Side-chain preferences of a nanobody modelled against a putative glutathione S-transferase

The target was a putative glutathione S-transferase (GST). Its site lay mainly on helices near the C terminus and on neighbouring loops, where an alanine-rich nonpolar surface was accompanied by several charged residues. The structures and outcomes reported here were predicted by a structural model and, although plausible, have not been verified by experiment.

Target sequence: MKLLIGNKCYSSWSLRAWLLLSAKGIAFDEKLVLLDEPGFKEAIFAEAPGSGGTVPTLVDGDIAAWETLAIMEYLHDRHSDLGIWPRERAARAHARAISSEMHAGFFALRRACPMNLGKRFAARDRGAEVARDVARITALWGEARSRFGEAGGGPFLYGAFSAADAMYAPVVTRLDTYAIPVDPVSAAYMAAVLAHPSYRDWLKAALAEPWIVAQDEVDEPATANLRHV

Starting nanobody sequence: QVQLQESGGGLVQPGGSLRLSCAASGFIFSDAVMSWVRQAPGEGREWVSSIVLFLLSIWYADSVKGRFTIARDNVKNTLYLLMDSLKSDDTAVYYCAKLDVDYNDGATTYWGQGTQVTVSS

Predicted starting complex, target first:
């Protein structure tokens, strides 16, 4: 099984698929395809003809899956016993709903606060639309925790790590990188995601990357630079 | 074995300052996720502040924001809580805590023994 990914410092959608595979102990090879380089789509099509020409893309023998949510459903079907989605039906429906909401929305936050694991920025007023996205996200996290996750015993949205946590991991990094304040329940959840060993592995590799994706570099003075580039 | 030992508590007047210390051992300190949590008499535990030491991500409860500062010394493997402008509502036992998450989605919180802070006129 092979996962095609973009630059680890910047590619939020690649992080989602990669993190799920790693956290669930699914064996895979990764292939890095550099973002914003000529021949990007051609490199993807060479591995997955007829696909979307995007990252992440999963190749499993003759099967190709692209779009992060589709990859997650493929893994759920292929690995029915790994708890890709929560096992209890109500929790699983909620997890899929909030993951689809993340897939389809939160554009103000995503535009203003692009994923950049190599830098940190000061808190600032990022406008009402960003604040509205953050308020919705933290409300979703609080509901997932109170209705399902706390009873499950683990620190993730539904107790144990699931595809929903992988979907929201890049959101955790955006709130952290750009110093966006959150409530205590959300802070605890963010701390748990950042503490996960699979996230730690991705972060270490991301911080070793030499490439800059200029489109994902905000025009703000950084308070820290975690890379040597 | 994870070991956490708090110190620096005591009796202080309102408006005063204290520095709490948490001496840590049995793990790589600079890789840790750590918190301060307090418990007032007859109440549940209240989260105060957290830090992700390898990112220096820091959060504060609204009740302490602007008055308390979480800090660390990676050479001494020590976590600090710098408390200024203390109020009677800050009277509690203060605990240092470490969050540990493994690949199998297990989570364990390791706790220190606590240090008493009393703010009284």
């Amino acid at each position: 099984m092979k996962l095609l990914i973009g630059n680890k410092c910047y590619s939020s959608w690649s992080l989602r698929a990669w993190l799920l595979l790693s956290a669930k102990g699914i064996a895979f090879d990764e292939k890095l395809v550099l973002l914003d380089e000529p021949g990007f789509k051609e490199a993807i099509f060479a591995e997955a003809p007829g696909s979307g020409g995007t990252v992440p893309t999963l190749v499993d023998g003759d099967i190709a899956a692209w779009e992060t949510l589709a990859i997650m459903e493929y893994l759920h079907d292929r690995h029915s016993d790994l708890g890709i989605w929560p096992r209890e039906r109500a929790a699983r429906a909620h997890a899929r709903a909030i993951s689809s909401e993340m897939h389809a929305g939160f554009f103000a936050l995503r535009r203003a606060c692009p994923m950049n694991l190599g830098k940190r920025f000061a808190a600032r007023d990022r406008g009402a639309e960003v604040a509205r996205d953050v308020a919705r996200i933290t409300a979703l996290w609080g509901e997932a925790r109170s209705r399902f996750g706390e009873a499950g015993g683990g620190p993730f949205l539904y107790g144990a790590f699931s595809a929903a946590d992988a979907m929201y991991a890049p959101v955790v990094t955006r709130l952290d990188t750009y110093a966006i304040p959150v409530d205590p329940v959300s802070a605890a959840y963010m701390a748990a995601v950042l503490a996960h060993p699979s996230y730690r592995d991705w972060l270490k590799a991301a911080l070793a990357e030499p490439w800059i994706v200029a489109q994902d570099e905000v025009d703000e003075p950084a308070t820290a630079n975690l890379r040597h580039v | 074995q994870v070991q956490l030992q708090e110190s620096g508590g005591g009796l202080v007047q309102p408006g005063g300052s204290l520095r709490l210390s948490c001496a840590a051992s049995g793990f790589i300190f600079s890789d840790a996720v750590m918190s301060w949590v307090r418990q007032a008499p007859g109440e549940g535990r209240e989260w105060v502040s957290s830090i992700v030491l390898f990112l220096l991500s820091i959060w504060y409860a609204d009740s302490v924001k602007g008055r308390f500062t979480i800090a660390r010394d990676n050479v001494k493997n020590t976590l600090y809580l710098l408390m200024d402008s203390l109020k009677s509502d800050d009277t509690a036992v203060y605990y240092c805590a470490k969050l540990d998450v493994d690949y199998n989605d297990g989570a364990t919180t390791y706790w220190g023994q606590g240090t008493q802070v009393t703010v009284s006129s």

Each step made one change to the template, meaning the best nanobody design up to that point.

1. The first change was V to Y at position 101 in CDR3, where the valine had rested against target residues F156, A195 and H196. The variant was expected to bind far less tightly than the template. It could not be placed reliably on the target, perhaps because a space suited to valine could not hold a large ring.

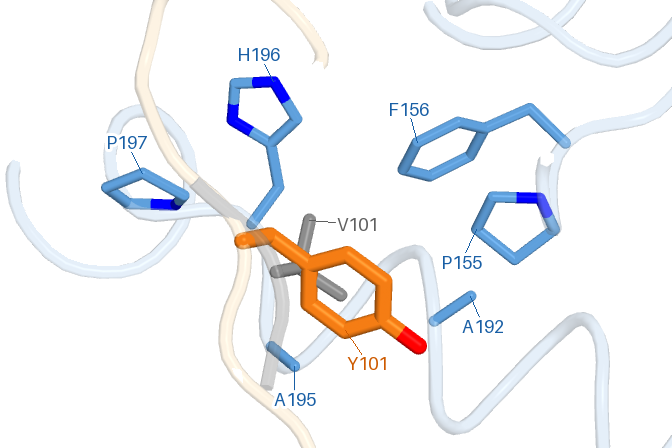
V to Y at binder position 101, with the old side chain in gray, the new one in orange and target residues, including F156, A195 and H196, in blue. These views use one predicted model apiece and draw its polar contacts as dashes; the text follows the consensus of the predictions, so the two can differ.

2. In CDR2, L was changed to I at position 55. The leucine had touched target L194 and L203, and its backbone had hydrogen-bonded to target R120. Predicted affinity fell sharply relative to the template. Isoleucine kept only the L194 contact, suggesting that branching nearer the backbone shortened its reach and disturbed the loop.

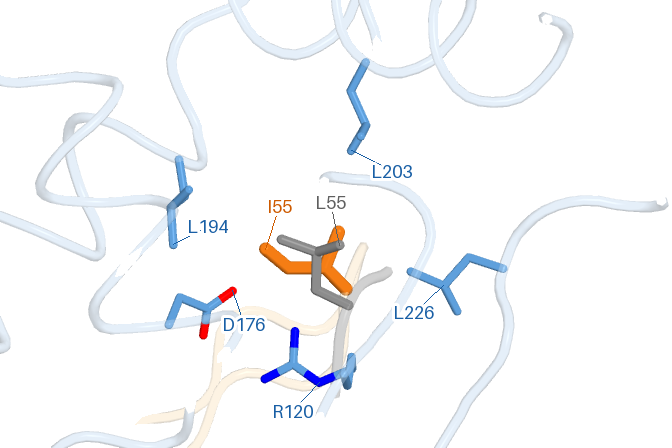
L to I at binder position 55, with target R120, L194 and L203.

3. This step changed S to N at position 57 in CDR2, where the serine had formed hydrogen bonds with target R120 and D176. The binder bearing N57 was predicted to engage the target much less tightly than the template did. No dependable binding geometry emerged. Asparagine is also polar, but its longer amide probably could not fit where the small hydroxyl had.

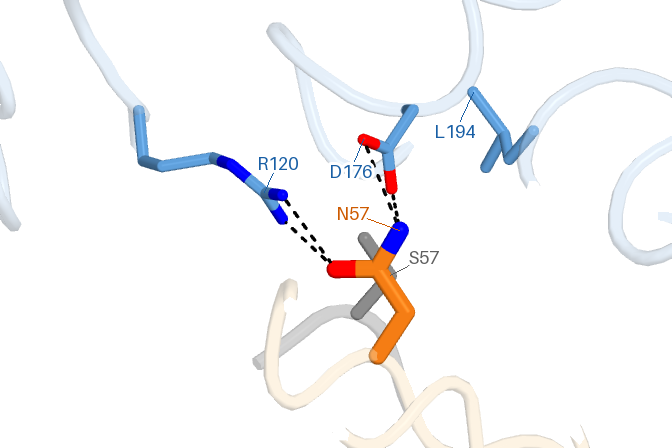
S to N at binder position 57, with target R120, D176 and L194.

4. In CDR1, V was changed to Y at position 33, which had been in contact with target A195. The change left the nanobody a far weaker binder in the model. Its position on the target became uncertain, plausibly because tyrosine was too bulky to lie so close to the helix.

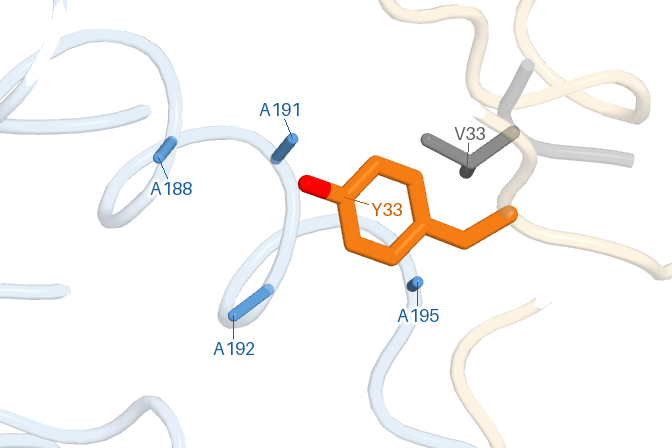
V to Y at binder position 33, with target A191, A192 and A195.

5. Next came L to Y at position 99 in CDR3, where the leucine had leaned on target A192. This variant was expected to bind much more weakly than the template. The model gave no trustworthy arrangement of the complex. One possible cause was the cost of burying a hydroxyl against alanines, whose side chains offer no hydrogen-bonding partner.

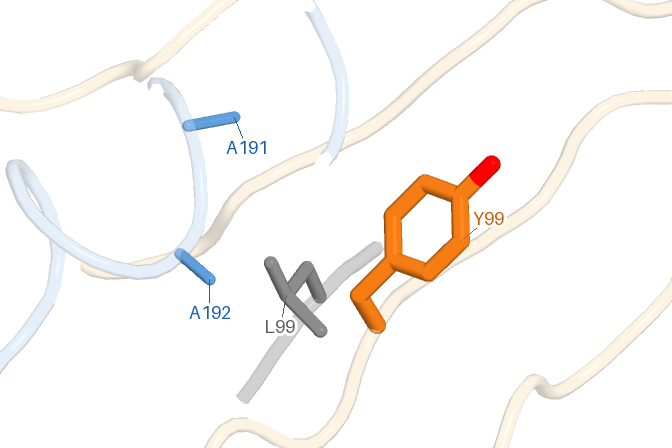
L to Y at binder position 99, with target A191 and A192.

6. The change of S to I at position 57 replaced the CDR2 serine that had bonded to target R120 and D176. Computed affinity dropped far below that of the template. The variant had no well-defined placement. Isoleucine lacks a hydroxyl and, like asparagine, is larger than serine, so the position appeared to need both small size and polarity.

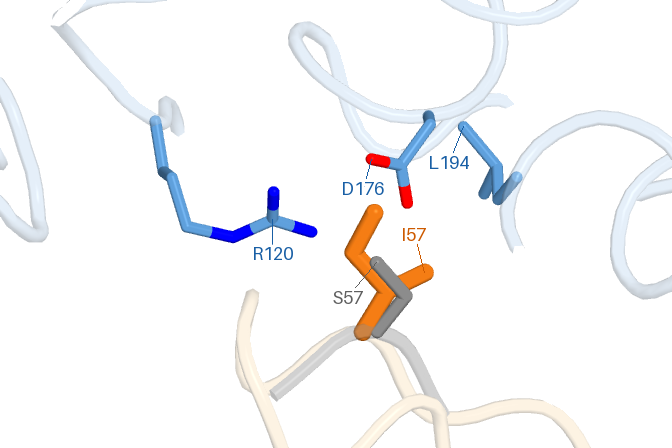
S to I at binder position 57, with the variant laid onto the earlier design's pose beside target R120, D176 and L194.

7. Also in CDR2, W was changed to D at position 59, where the tryptophan had covered target A187, M190 and A191. The binder bearing D59 was modelled as engaging the target far less tightly than the template, which was still the starting design. Its contacts could not be assigned with confidence. A short, charged side chain was presumably a poor substitute for a broad ring on this nonpolar patch.

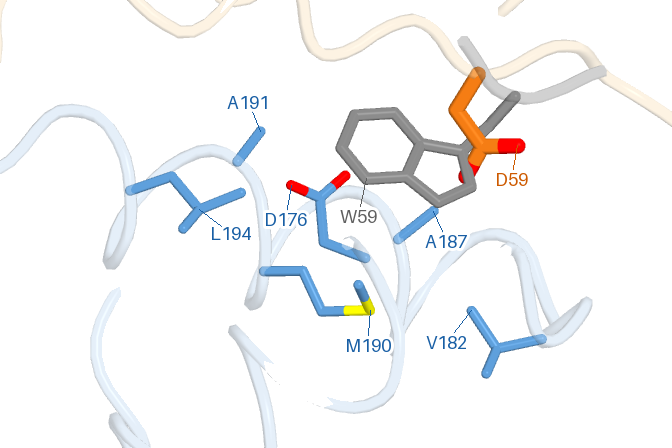
W to D at binder position 59, with target D176, A187, M190 and A191.

8. This step changed L to F at position 99, the CDR3 residue that had touched target A192. The change made the nanobody a stronger predicted binder, and the variant became the template. Phenylalanine reached target P155 and A195 as well as A192. Elsewhere, binder D105 lost its salt bridge with target K24 and gained a hydrogen bond to the backbone of target F161. The wider nonpolar contact likely explained the gain, and the contrast with step 5 pointed to the hydroxyl of tyrosine as the obstacle there.

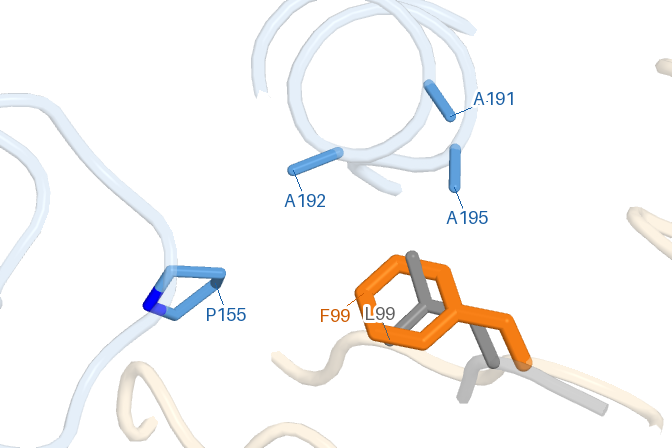
L to F at binder position 99, with target P155, A192 and A195.

9. Further along CDR3, D was changed to M at position 105. The aspartate had lain against target A160 and F161 and hydrogen-bonded to the backbone of the latter. The variant was expected to bind far less tightly than the template. Methionine only grazed target G159, A160 and F161, which suggested that the carboxylate had anchored this part of CDR3 to the target loop.

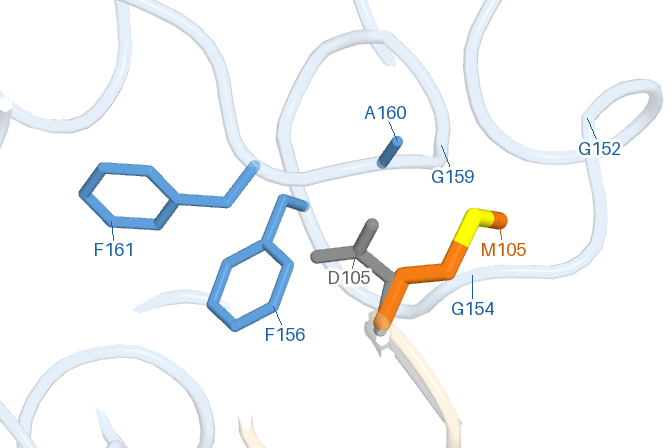
D to M at binder position 105, with target G159, A160 and F161.

10. In CDR2, F was changed to L at position 54, where the ring had sat against target R200 and L203. Predicted affinity decreased greatly relative to the template. The model did not settle on a binding geometry. Leucine, though hydrophobic, may have lacked the flat face needed to lie along those two side chains.

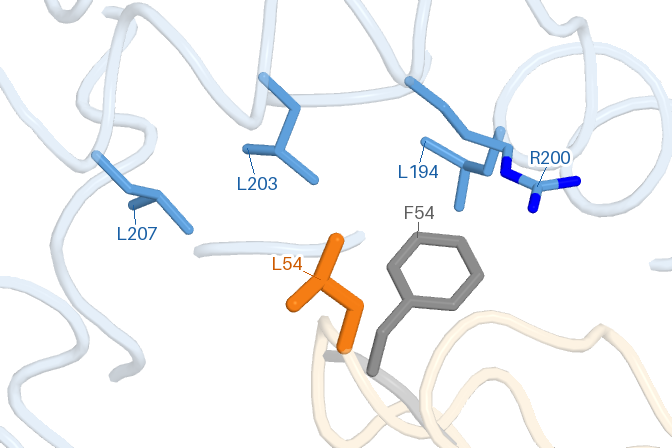
F to L at binder position 54, with target L194, R200 and L203.

11. The next change was Y to R at position 103 in CDR3. The tyrosine had contacted target P197 and hydrogen-bonded to target D201. The binder bearing R103 was predicted to engage the target more tightly than the template did, and took its place, carrying F99 forward. Arginine preserved the P197 contact and formed a salt bridge with D201, so the benefit probably came from pairing opposite charges.

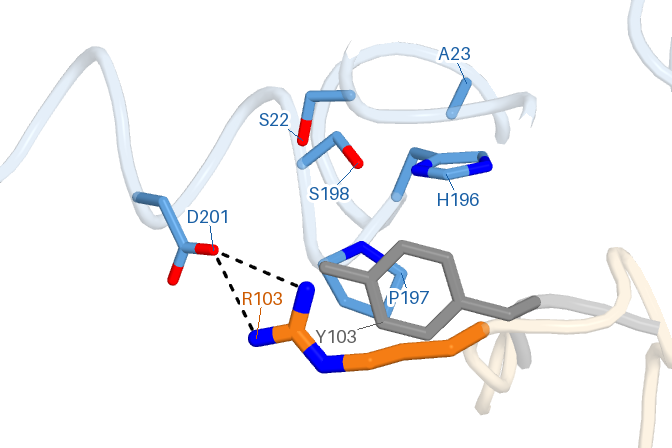
Y to R at binder position 103, with target P197, S198 and D201.

12. The change of F to Y at position 54 added a hydroxyl to the CDR2 ring that had rested on target R200 and L203. It left the nanobody a much weaker binder by prediction. Tyrosine retained both contacts and added a hydrogen bond to the backbone of target L194, so the contacts did not explain the loss.

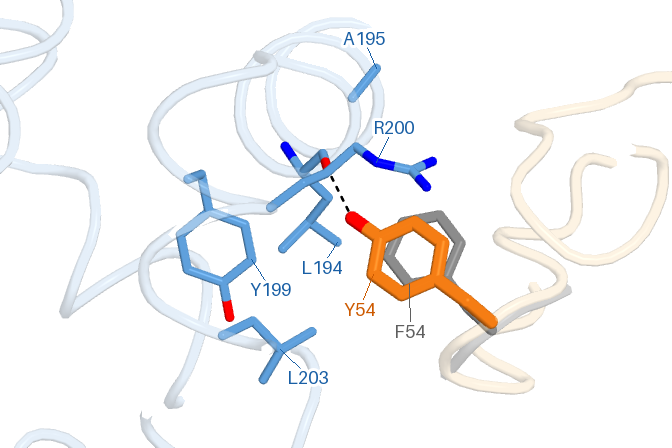
F to Y at binder position 54, with target L194, R200 and L203.

13. In CDR1, V was changed to I at position 33, where the valine had met target A195. The variant was expected to bind more tightly than the template and became the new one. Isoleucine spanned target A191, L194 and A195. Binder W47 and L56 also picked up contacts with target A187 and L226, respectively, and binder W59 gained a hydrogen bond to target D176. One extra carbon apparently filled a space too small for tyrosine and may have helped to seat the neighbouring residues.

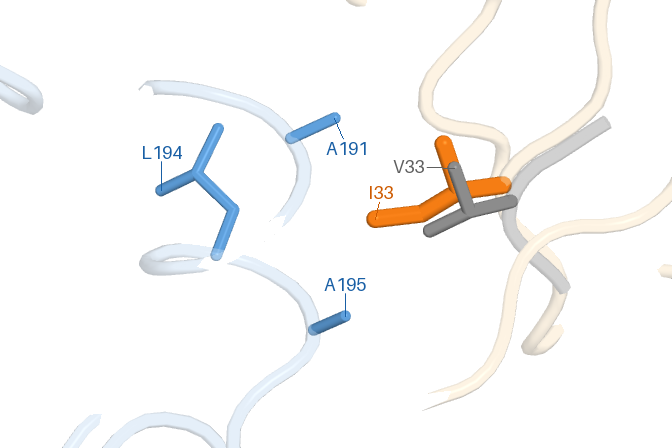
V to I at binder position 33, with target A191, L194 and A195.

14. This step changed F to W at position 54, enlarging the CDR2 ring that had touched target R200 and L203. Computed affinity fell steeply relative to the template, which was retained. Tryptophan made no consistent contact with the target, while binder I33 lost its contact with target L194 and binder W59 its hydrogen bond to target D176. The larger ring probably did not fit and shifted the nanobody.

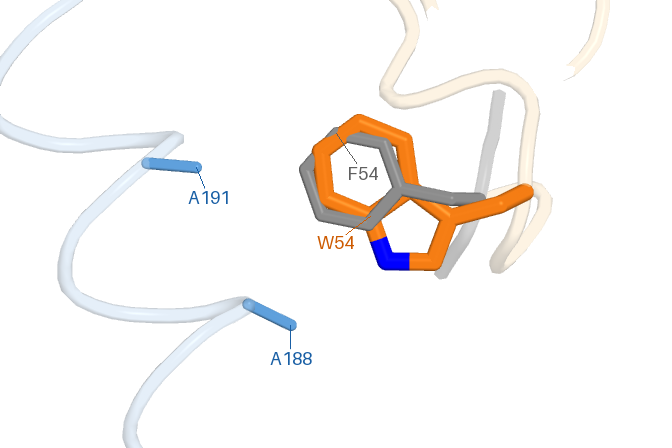
F to W at binder position 54, with the old binder laid onto the new pose beside target A188 and A191.

The best design overall was that of step 13, which combined V to I at position 33, L to F at position 99 and Y to R at position 103. Its predicted binding was far better than that of the starting design.

Final nanobody sequence: QVQLQESGGGLVQPGGSLRLSCAASGFIFSDAIMSWVRQAPGEGREWVSSIVLFLLSIWYADSVKGRFTIARDNVKNTLYLLMDSLKSDDTAVYYCAKFDVDRNDGATTYWGQGTQVTVSS

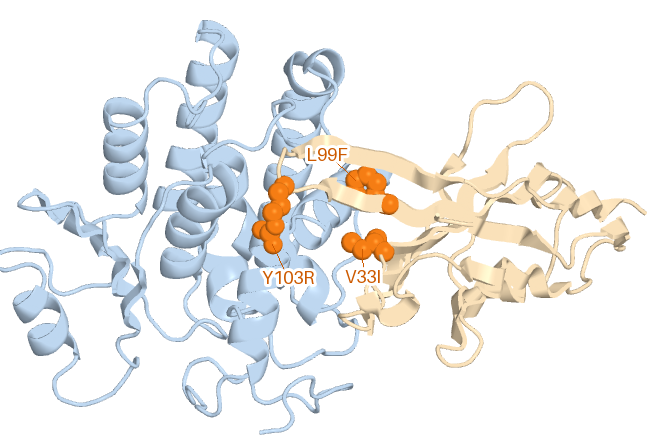
The whole final complex, with the target in pale blue, the binder in pale orange and the side chains that differ from the start as orange spheres.

Taken together, the predictions favored a binder that covered the target's nonpolar helix from A187 to A195 with closely fitting hydrophobic side chains: isoleucine at position 33, leucine at 55, tryptophan at 59, phenylalanine at 99 and a compact valine at 101. At binder position 54, against target R200 and L203, they preferred phenylalanine to the smaller, more polar and larger alternatives tried. Around this core they favored matched polar partners: a small hydroxyl at position 57 for target R120 and D176, a positive charge at 103 for target D201, and aspartate at 105 for target H196 and the backbone of F161.

The predictions argued against tyrosine at binder positions 33, 54, 99 and 101, isoleucine at 55, larger residues at 57, aspartate at 59 and methionine at 105. In the core, added bulk was favored only where it was modest, nonpolar and able to reach more of the target's surface.